# Fitting a minibinder to a CopY family regulator

A methionine lies at the heart of this binding site, its flexible, oily side chain set among leucines and isoleucines, with charged residues around the rim. It belongs to the target, a CopY family transcriptional regulator from Chloroflexales. The binder has three helices and 63 residues.

Target sequence: MARMCAFTFRPQGAGIEKFFGSLESAILELMWAEGECSARQIYEALRDRGKRISYGATKTVLDRLVRKQILQRVADGRRFLYLARIDRATLMHRLINAMIASLRDDADSDIVTALVDEVRCLQTSGAAA

Starting binder: PRSIVRIIIEFIADNGDSEIAYYFLDLLRTYVKERNGDGGSEETEKLLEELSKEFYEYFAKNQ

Modelled complex:
């Protein structure tokens, strides 16, 4: 079997954490990487990654993500399994749309200038490394 | 407005690639056009083109 447990967890930085919080972001990355998991499996994986969270809080967040149509929950006998309802690209598009909506009243030259300046800041910071 | 600008740019840089940046640019152009009725001022159009160029250069360097 050529597939190894050498998958690296590559943090996406603070990107989606600005919209979902740290726990929701960790769950989403886990679901995209692992597929179907029970609430117990998700809880244990989060604890293994250093998250300080209770099982009850984990279940609360999972059920909220199902209500938002981001995860789906399916019955597996006496328990539920969770899996991602949307892929990463679809979520990125939803977040981009939400960010544009937050600019609704202010998309003038000042906002576009600030966007240009911020991208330039990224380029100078990255160039130094 | 500065905090939302930083959030947007960080999100695109951290989690996106050139496709995500171009999707954002398309939506931004559409939003500006809808808000202003004619695509905004000449200054705004020039700034939108400059933004597109900055994204292109950023992703060309950083893959």
């Amino acid at each position: 079997m050529a597939r190894m447990c050498a998958f690296t967890f590559r943090p996406q930085g603070a990107g989606i954490e600005k919209f979902f919080g740290s726990l929701e972001s960790a769950i989403l990355e886990l679901m995209w990487a692992e597929g179907e998991c029970s609430a117990r499996q998700i809880y244990e994986a989060l604890r293994d990654r250093g998250k300080r969270i209770s099982y009850g809080a984990t279940k609360t967040v999972l059920d909220r993500l199902v209500r938002k149509q981001i995860l789906q929950r399916v019955a597996d006998g006496r328990r539920f399994l969770y899996l991602a309802r949307i892929d990463r690209a679809t979520l990125m598009h939803r977040l981009i749309n939400a960010m544009i909506a937050s600019l609704r009243d202010d998309a003038d030259s000042d906002i576009v200038t600030a966007l240009v300046d911020e991208v330039r800041c990224l380029q100078t910071s990255g160039a130094a490394a | 407005p500065r905090s939302i600008v930083r959030i947007i740019i960080e999100f695109i840089a951290d989690n996106g690639d050139s496709e995500i940046a171009y999707y954002f640019l398309d939506l931004l152009r559409t939003y500006v056009k809808e808000r202003n009725g004619d695509g905004g001022s000449e200054e705004t159009e020039k700034l939108l083109e400059e933004l597109s160029k900055e994204f292109y250069e950023y992703f060309a360097k950083n893959q």

Every structure and binding outcome here is a computer prediction, not a measurement. Each variant is made from the current lead, the best design so far, and compared with it. Replacements are always in the binder. Residues numbered above 63 belong to the target, and its lower-numbered residues are labelled as such.

## 1. Glu54→Arg and Phe55→His

Glu54→Arg with Phe55→His is predicted to weaken binding greatly. In the starting design, these helix 3 residues both rest against Val119, and Glu54 also forms a salt bridge with Arg120. Arginine would put like charges together, while histidine offers a more polar ring to the valine. Either could hurt, but the variant has no reliable pose to inspect. The starting design remains the current lead.

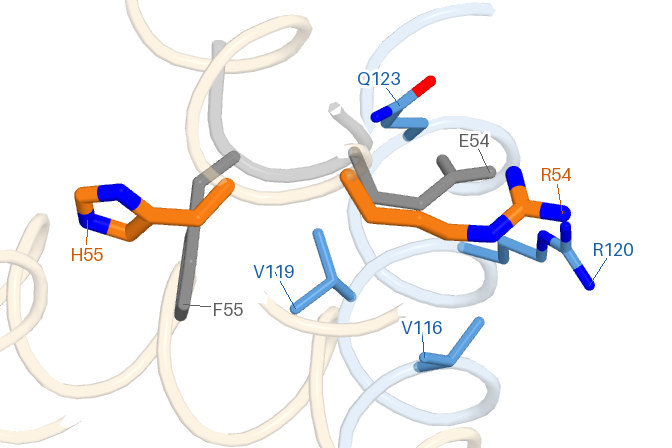
Glu54→Arg and Phe55→His laid onto the earlier pose near Val119 and Arg120, with old side chains gray, new ones orange and target residues blue. Here and below, any dashes link polar atoms that lie close in one sampled model; the text counts only contacts that most of the models share.

## 2. Ile12→Ser and Arg35→His

With Ile12→Ser and Arg35→His, the design is expected to be a much weaker binder. Ile12, in helix 1, lies against Ile96, whereas Arg35, in helix 2, only grazes Arg104 and Asp105. Losing hydrophobic bulk at position 12 seems the likelier cause, though the pair is not separated and the new pose is uncertain.

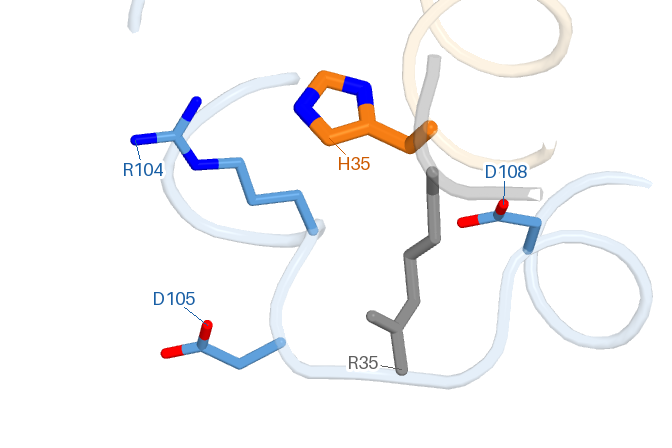
Arg35→His beside Arg104, Asp105 and Asp108.

## 3. Tyr23→Ala and Phe55→His

Combining Tyr23→Ala and Phe55→His gives a large predicted loss of binding. Tyr23, in helix 2, covers His93 and Ile96 and hydrogen-bonds to Asn97, a reach that alanine lacks. No dependable pose emerges, and because His55 also appears in variant 1, the tyrosine's share of the loss is unclear.

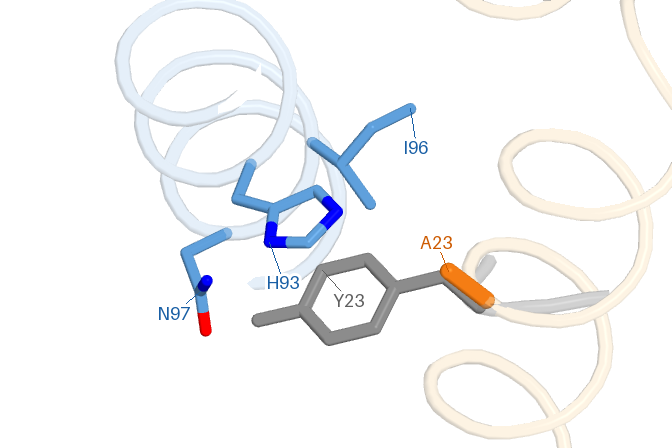
Tyr23→Ala laid onto the earlier pose near His93, Ile96 and Asn97.

## 4. Val5→Ile and Ile7→Phe

Val5→Ile and Ile7→Phe, both in helix 1, are predicted to strengthen binding. Position 5 keeps its partners, Ala114 and Leu115. Position 7 changes more: isoleucine meets only the target's Lys18, but phenylalanine also reaches the target's Phe9, Arg10, Pro11, Phe19 and Met99. A broad ring filling this pocket is a plausible source of the gain, although the replacements come together. This variant becomes the current lead.

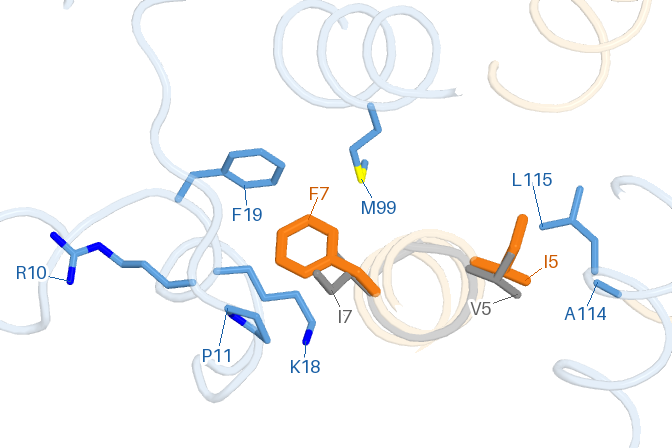
Ile7→Phe and Val5→Ile among the target's Pro11, Lys18, Phe19, Met99, Ala114 and Leu115.

## 5. Asn15→Ile

Asn15→Ile alone is expected to make a stronger binder. This helix 1 asparagine hydrogen-bonds to Arg88 in the starting design, but in the current lead it merely brushes its neighbours. Isoleucine settles against Met92, and the binder's Asp14 gains contact with the target's Ala14 and Gly15. A hydrocarbon side chain probably suits the methionine better than an underused amide. Ile15 is carried forward.

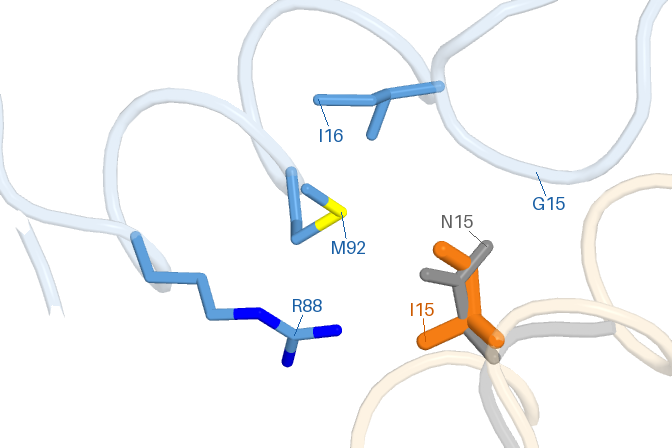
Asn15→Ile near the target's Gly15, Ile16, Arg88 and Met92.

## 6. Glu57→Ser

Glu57→Ser leaves predicted binding about the same. The helix 3 glutamate hardly reaches Gln123, and serine forms a hydrogen bond with it, while the binder's Arg35 loses one to the Asp106 backbone. Hydrogen bonds at the rim compete with water and may add little. Glu57 stays.

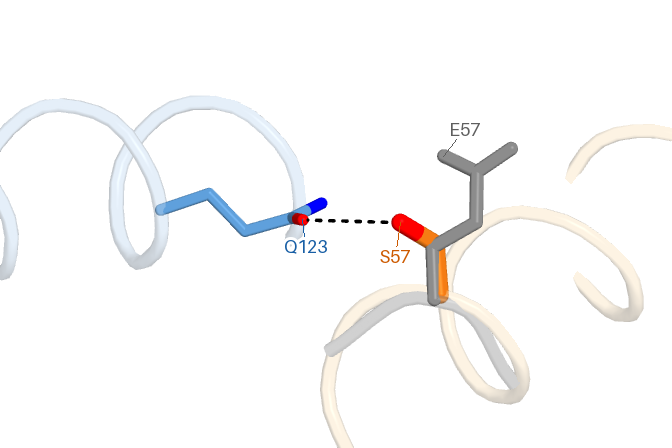
Glu57→Ser beside Gln123.

## 7. Ile5→Ala and Glu54→Leu

The variant carrying Ile5→Ala and Glu54→Leu is expected to be a stronger binder. Alanine still touches Ala114 and Leu115. Leucine gives up the salt bridge to Arg120, yet keeps contact with that residue and Val119 and adds Val116. Nearby, the binder's Ile8 shifts from Leu103 to Leu115. Covering the valines may be worth more than an exposed charge pair, though Ala5 could also contribute. Both replacements enter the current lead.

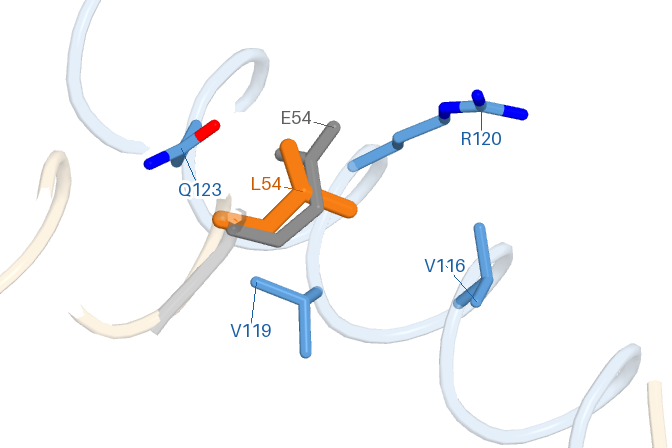
Glu54→Leu against Val116, Val119, Arg120 and Gln123.

## 8. Ile9→Val and Arg35→Lys

Ile9→Val plus Arg35→Lys has little effect on predicted binding. In helix 1, valine keeps Glu118 and Val119 and trades Leu115 for Leu122. Lysine, like arginine before it, only skims the target near Ser109. Both replacements preserve the chemistry of their positions, and neither is kept.

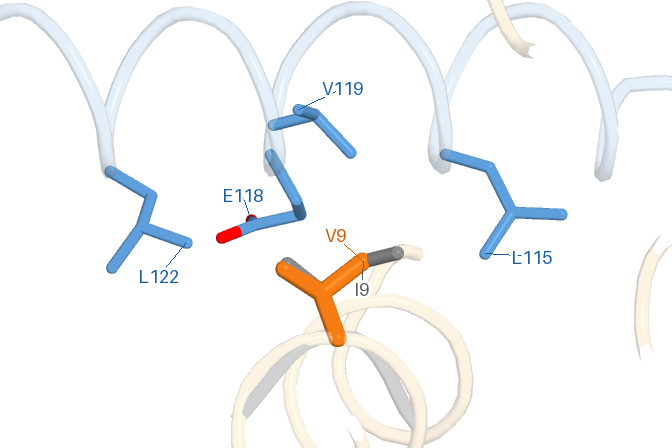
Ile9→Val near Leu115, Glu118, Val119 and Leu122.

## 9. Ala5→Trp and Ile9→Tyr

Ala5→Trp and Ile9→Tyr together are predicted to weaken binding sharply. Tryptophan adds contacts with Leu103, Ile111 and Glu118, but tyrosine meets only Leu122, abandoning Leu115, Glu118 and Val119. The binder's Ile8 also loses Leu115, and its Phe55 loses Val119. The bulky rings may wedge the helices apart, so extra contacts at one position need not mean a better fit.

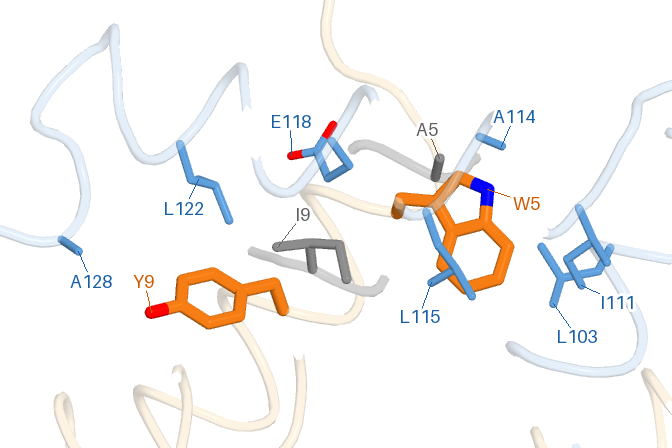
Ala5→Trp and Ile9→Tyr near Leu103, Ile111, Leu115, Glu118 and Leu122.

## 10. Arg2→Tyr and Phe7→Asn

Arg2→Tyr with Phe7→Asn is expected to give a weaker binder. In the binder's opening loop, tyrosine exchanges a salt bridge to Asp106 for contact with Ala114 and a hydrogen bond to Asp117. Small, polar Asn7 retains only the target's Phe9 from the pocket the ring filled. That vacancy is the more likely cost, and the current lead stands.

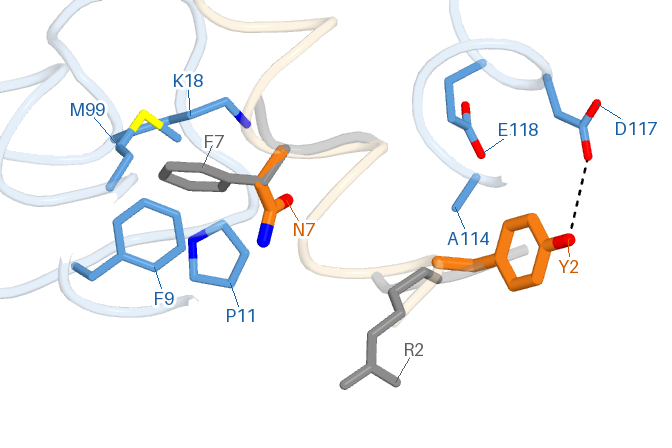
Phe7→Asn and Arg2→Tyr near the target's Phe9, Lys18, Met99, Ala114 and Asp117.

## 11. Arg2→Glu and Asp14→Glu

After Arg2→Glu and Asp14→Glu, predicted binding is essentially unchanged. Glu2 loses the salt bridge to Asp106. In helix 1, the longer Glu14 keeps the hydrogen bond to the backbone of the target's Gly15 and gains a salt bridge with the target's Lys18. The effects may cancel, or both may be small. Neither replacement is retained.

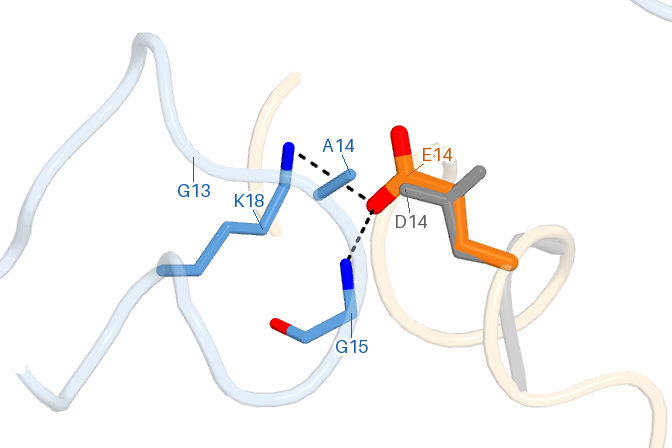
Asp14→Glu beside the target's Ala14, Gly15 and Lys18.

## 12. Glu10→Asp and Leu27→Val

Shortening two side chains, Glu10→Asp and Leu27→Val, is predicted to leave binding much as it is. Asp10, in helix 1, loses the salt bridge to the target's Lys18, suggesting that this pairing is dispensable. Val27, in helix 2, keeps Ile100 and swaps Asn97 for Ile96, so it still covers hydrophobic surface. The current lead is unchanged.

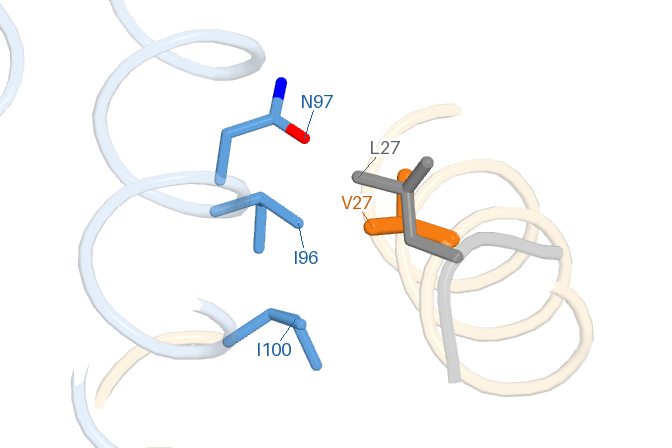
Leu27→Val near Ile96, Asn97 and Ile100.

## 13. Phe7→Ile and Glu10→Asp

Phe7→Ile paired with Glu10→Asp is expected to be a far weaker binder. Ile7 touches only the target's Phe9. Asp10 again loses the salt bridge to the target's Lys18, which the binder's Asp14 picks up. Since variant 12 tolerates Asp10, the missing ring is the probable cause, and hydrophobicity alone seems insufficient here. The contacts do not explain why this loss exceeds that of variant 10.

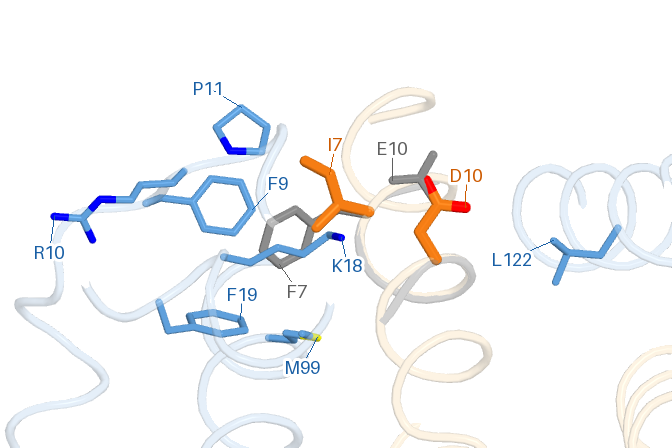
Phe7→Ile and Glu10→Asp near the target's Phe9, Pro11, Lys18, Phe19 and Met99.

## 14. Glu10→Ile and Leu54→Glu

Glu10→Ile and Leu54→Glu are predicted to weaken binding considerably. Ile10 lies against the target's Lys18 without pairing with its charge. Glu54 regains its salt bridge to Arg120 and its side-chain hydrogen bond to Gln123, but lets go of Val116. Read alongside variant 7, this suggests that leucine suits the patch better, though Ile10 may share the blame. Leu54 stays.

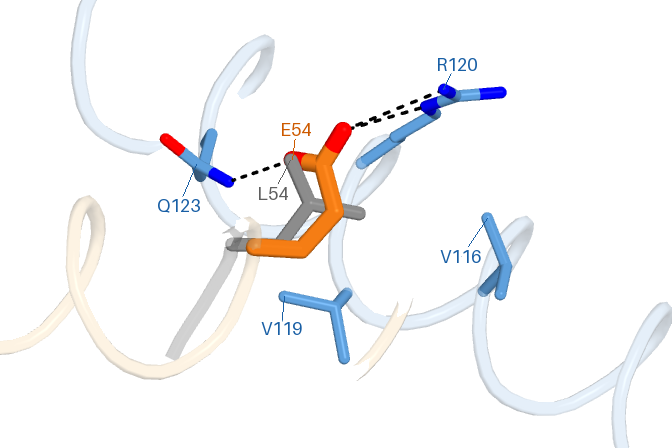
Leu54→Glu beside Val116, Val119, Arg120 and Gln123.

## 15. Tyr31→Phe

Tyr31→Phe makes no appreciable difference to predicted binding. Removing the hydroxyl from this helix 2 residue ends a hydrogen bond to the Leu103 backbone. The ring still rests on Leu103 and Arg104 and now meets Ile100, so the bond appears replaceable. The current lead keeps tyrosine.

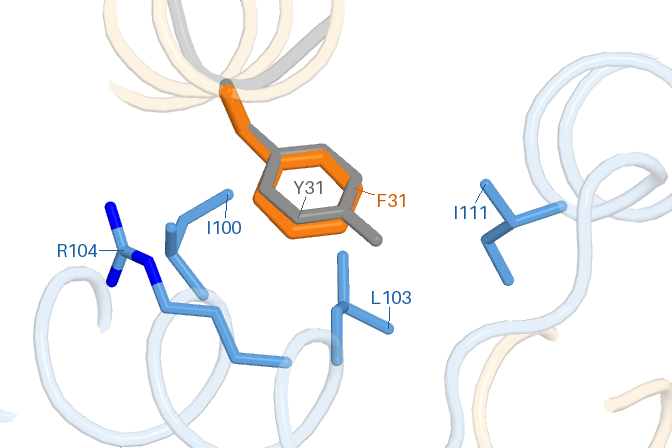
Tyr31→Phe near Ile100, Leu103 and Arg104.

## 16. Arg2→His

With Arg2→His, the design is expected to bind about as well as the current lead. Histidine loses the salt bridge to Asp106 and finds no lasting partner. As variant 11 also suggests, this charge pair at the binder's tip seems to contribute little. The replacement is not adopted.

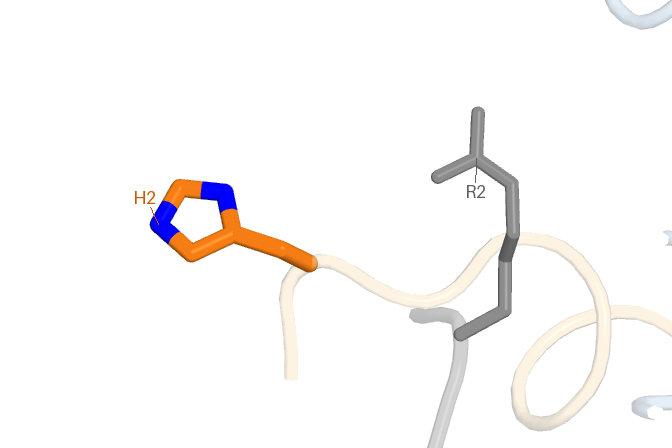
Arg2→His with the old binder laid onto the new pose and no target residue close enough to draw.

## 17. Arg6→Pro and Tyr31→Arg

Predicted binding holds roughly steady with Arg6→Pro and Tyr31→Arg. Pro6 touches Glu118 but cannot form arginine's salt bridge. Proline usually disrupts helices and may be tolerated because it sits near the start of helix 1. Arg31 keeps Leu103, hydrogen-bonds to the Arg104 backbone and pairs with Asp108, while the binder's Leu28 loses Leu115. Gains and losses may balance, and neither replacement is carried forward.

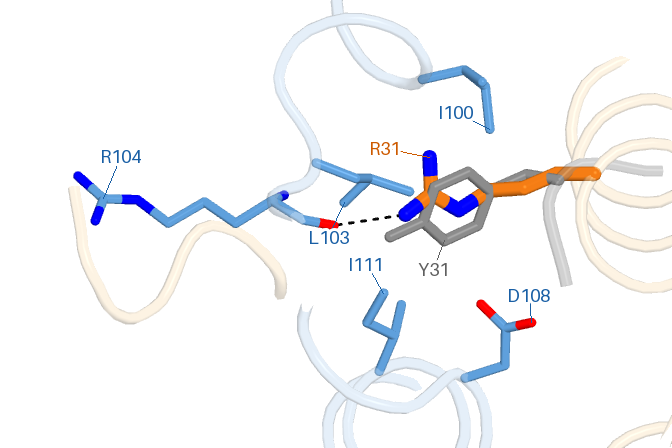
Tyr31→Arg near Leu103, Arg104 and Asp108.

## 18. Thr30→Lys

Thr30→Lys is predicted to be about neutral for binding. Neither side chain at this helix 2 position makes sustained contact with the target, so the added charge has no evident partner. Thr30 remains.

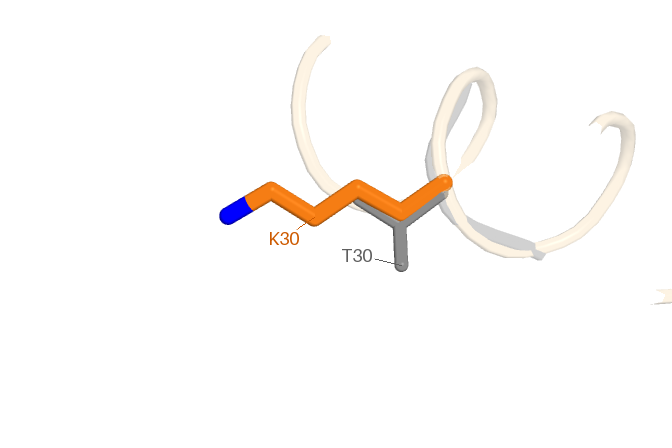
Thr30→Lys, with no target residue close enough to draw.

## 19. Phe11→Gln

Phe11→Gln alone is expected to produce a much weaker binder. In the current lead, this helix 1 ring nestles among the target's Gly15, Ile16, Lys18, Phe19, Leu95, Ile96 and Met99. Glutamine would bring a polar amide into a largely hydrophobic hollow, and no credible pose is found. Phe11 appears to be an anchor and is kept.

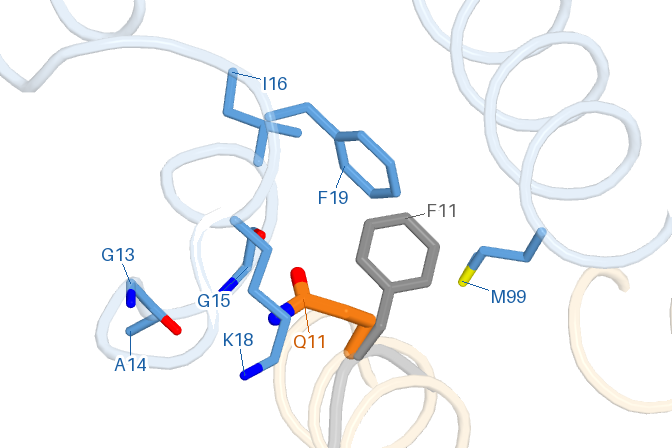
Phe11→Gln laid onto the earlier pose near the target's Ile16, Lys18, Phe19 and Met99.

## The final design

The best design is variant 7, which carries Val5→Ala, Ile7→Phe, Asn15→Ile and Glu54→Leu relative to the start. It is expected to be a much stronger binder than the starting design, and its interface is modelled with confidence.

Final sequence: PRSIARFIIEFIADIGDSEIAYYFLDLLRTYVKERNGDGGSEETEKLLEELSKLFYEYFAKNQ

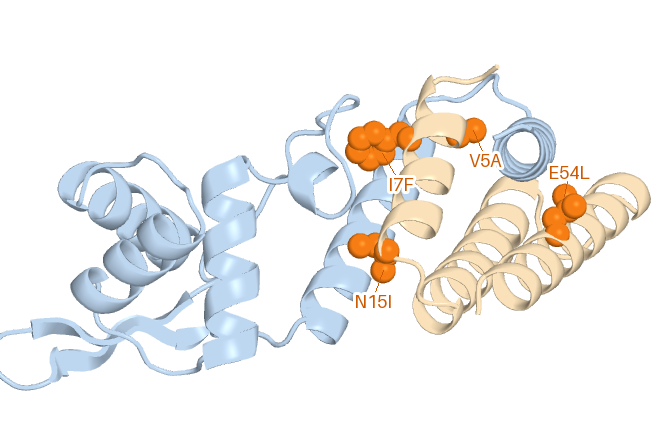
The final complex, with the target pale blue, the binder pale orange and side chains that differ from the start shown as orange spheres.

## What this target wants

The predictions favor aromatic rings at binder positions 7 and 11, filling the pockets around the target's Phe19 and Met99. They also favor aliphatic side chains at position 15, against Met92, and probably at 54, across Val116 and Val119. Positions 5 and 9 suit compact hydrophobic residues along the helix bearing Leu115. Ile12, Tyr23 and Phe55 are prudent to keep, although each is changed only as part of a pair.

Polar contacts at the rim look more negotiable: those from positions 2, 6, 10 and 31 can be lost or exchanged with little predicted effect. The models argue against removing either ring at 7 or 11, placing bulky aromatics at both 5 and 9, or giving up hydrophobic coverage at 54 for the sake of a salt bridge.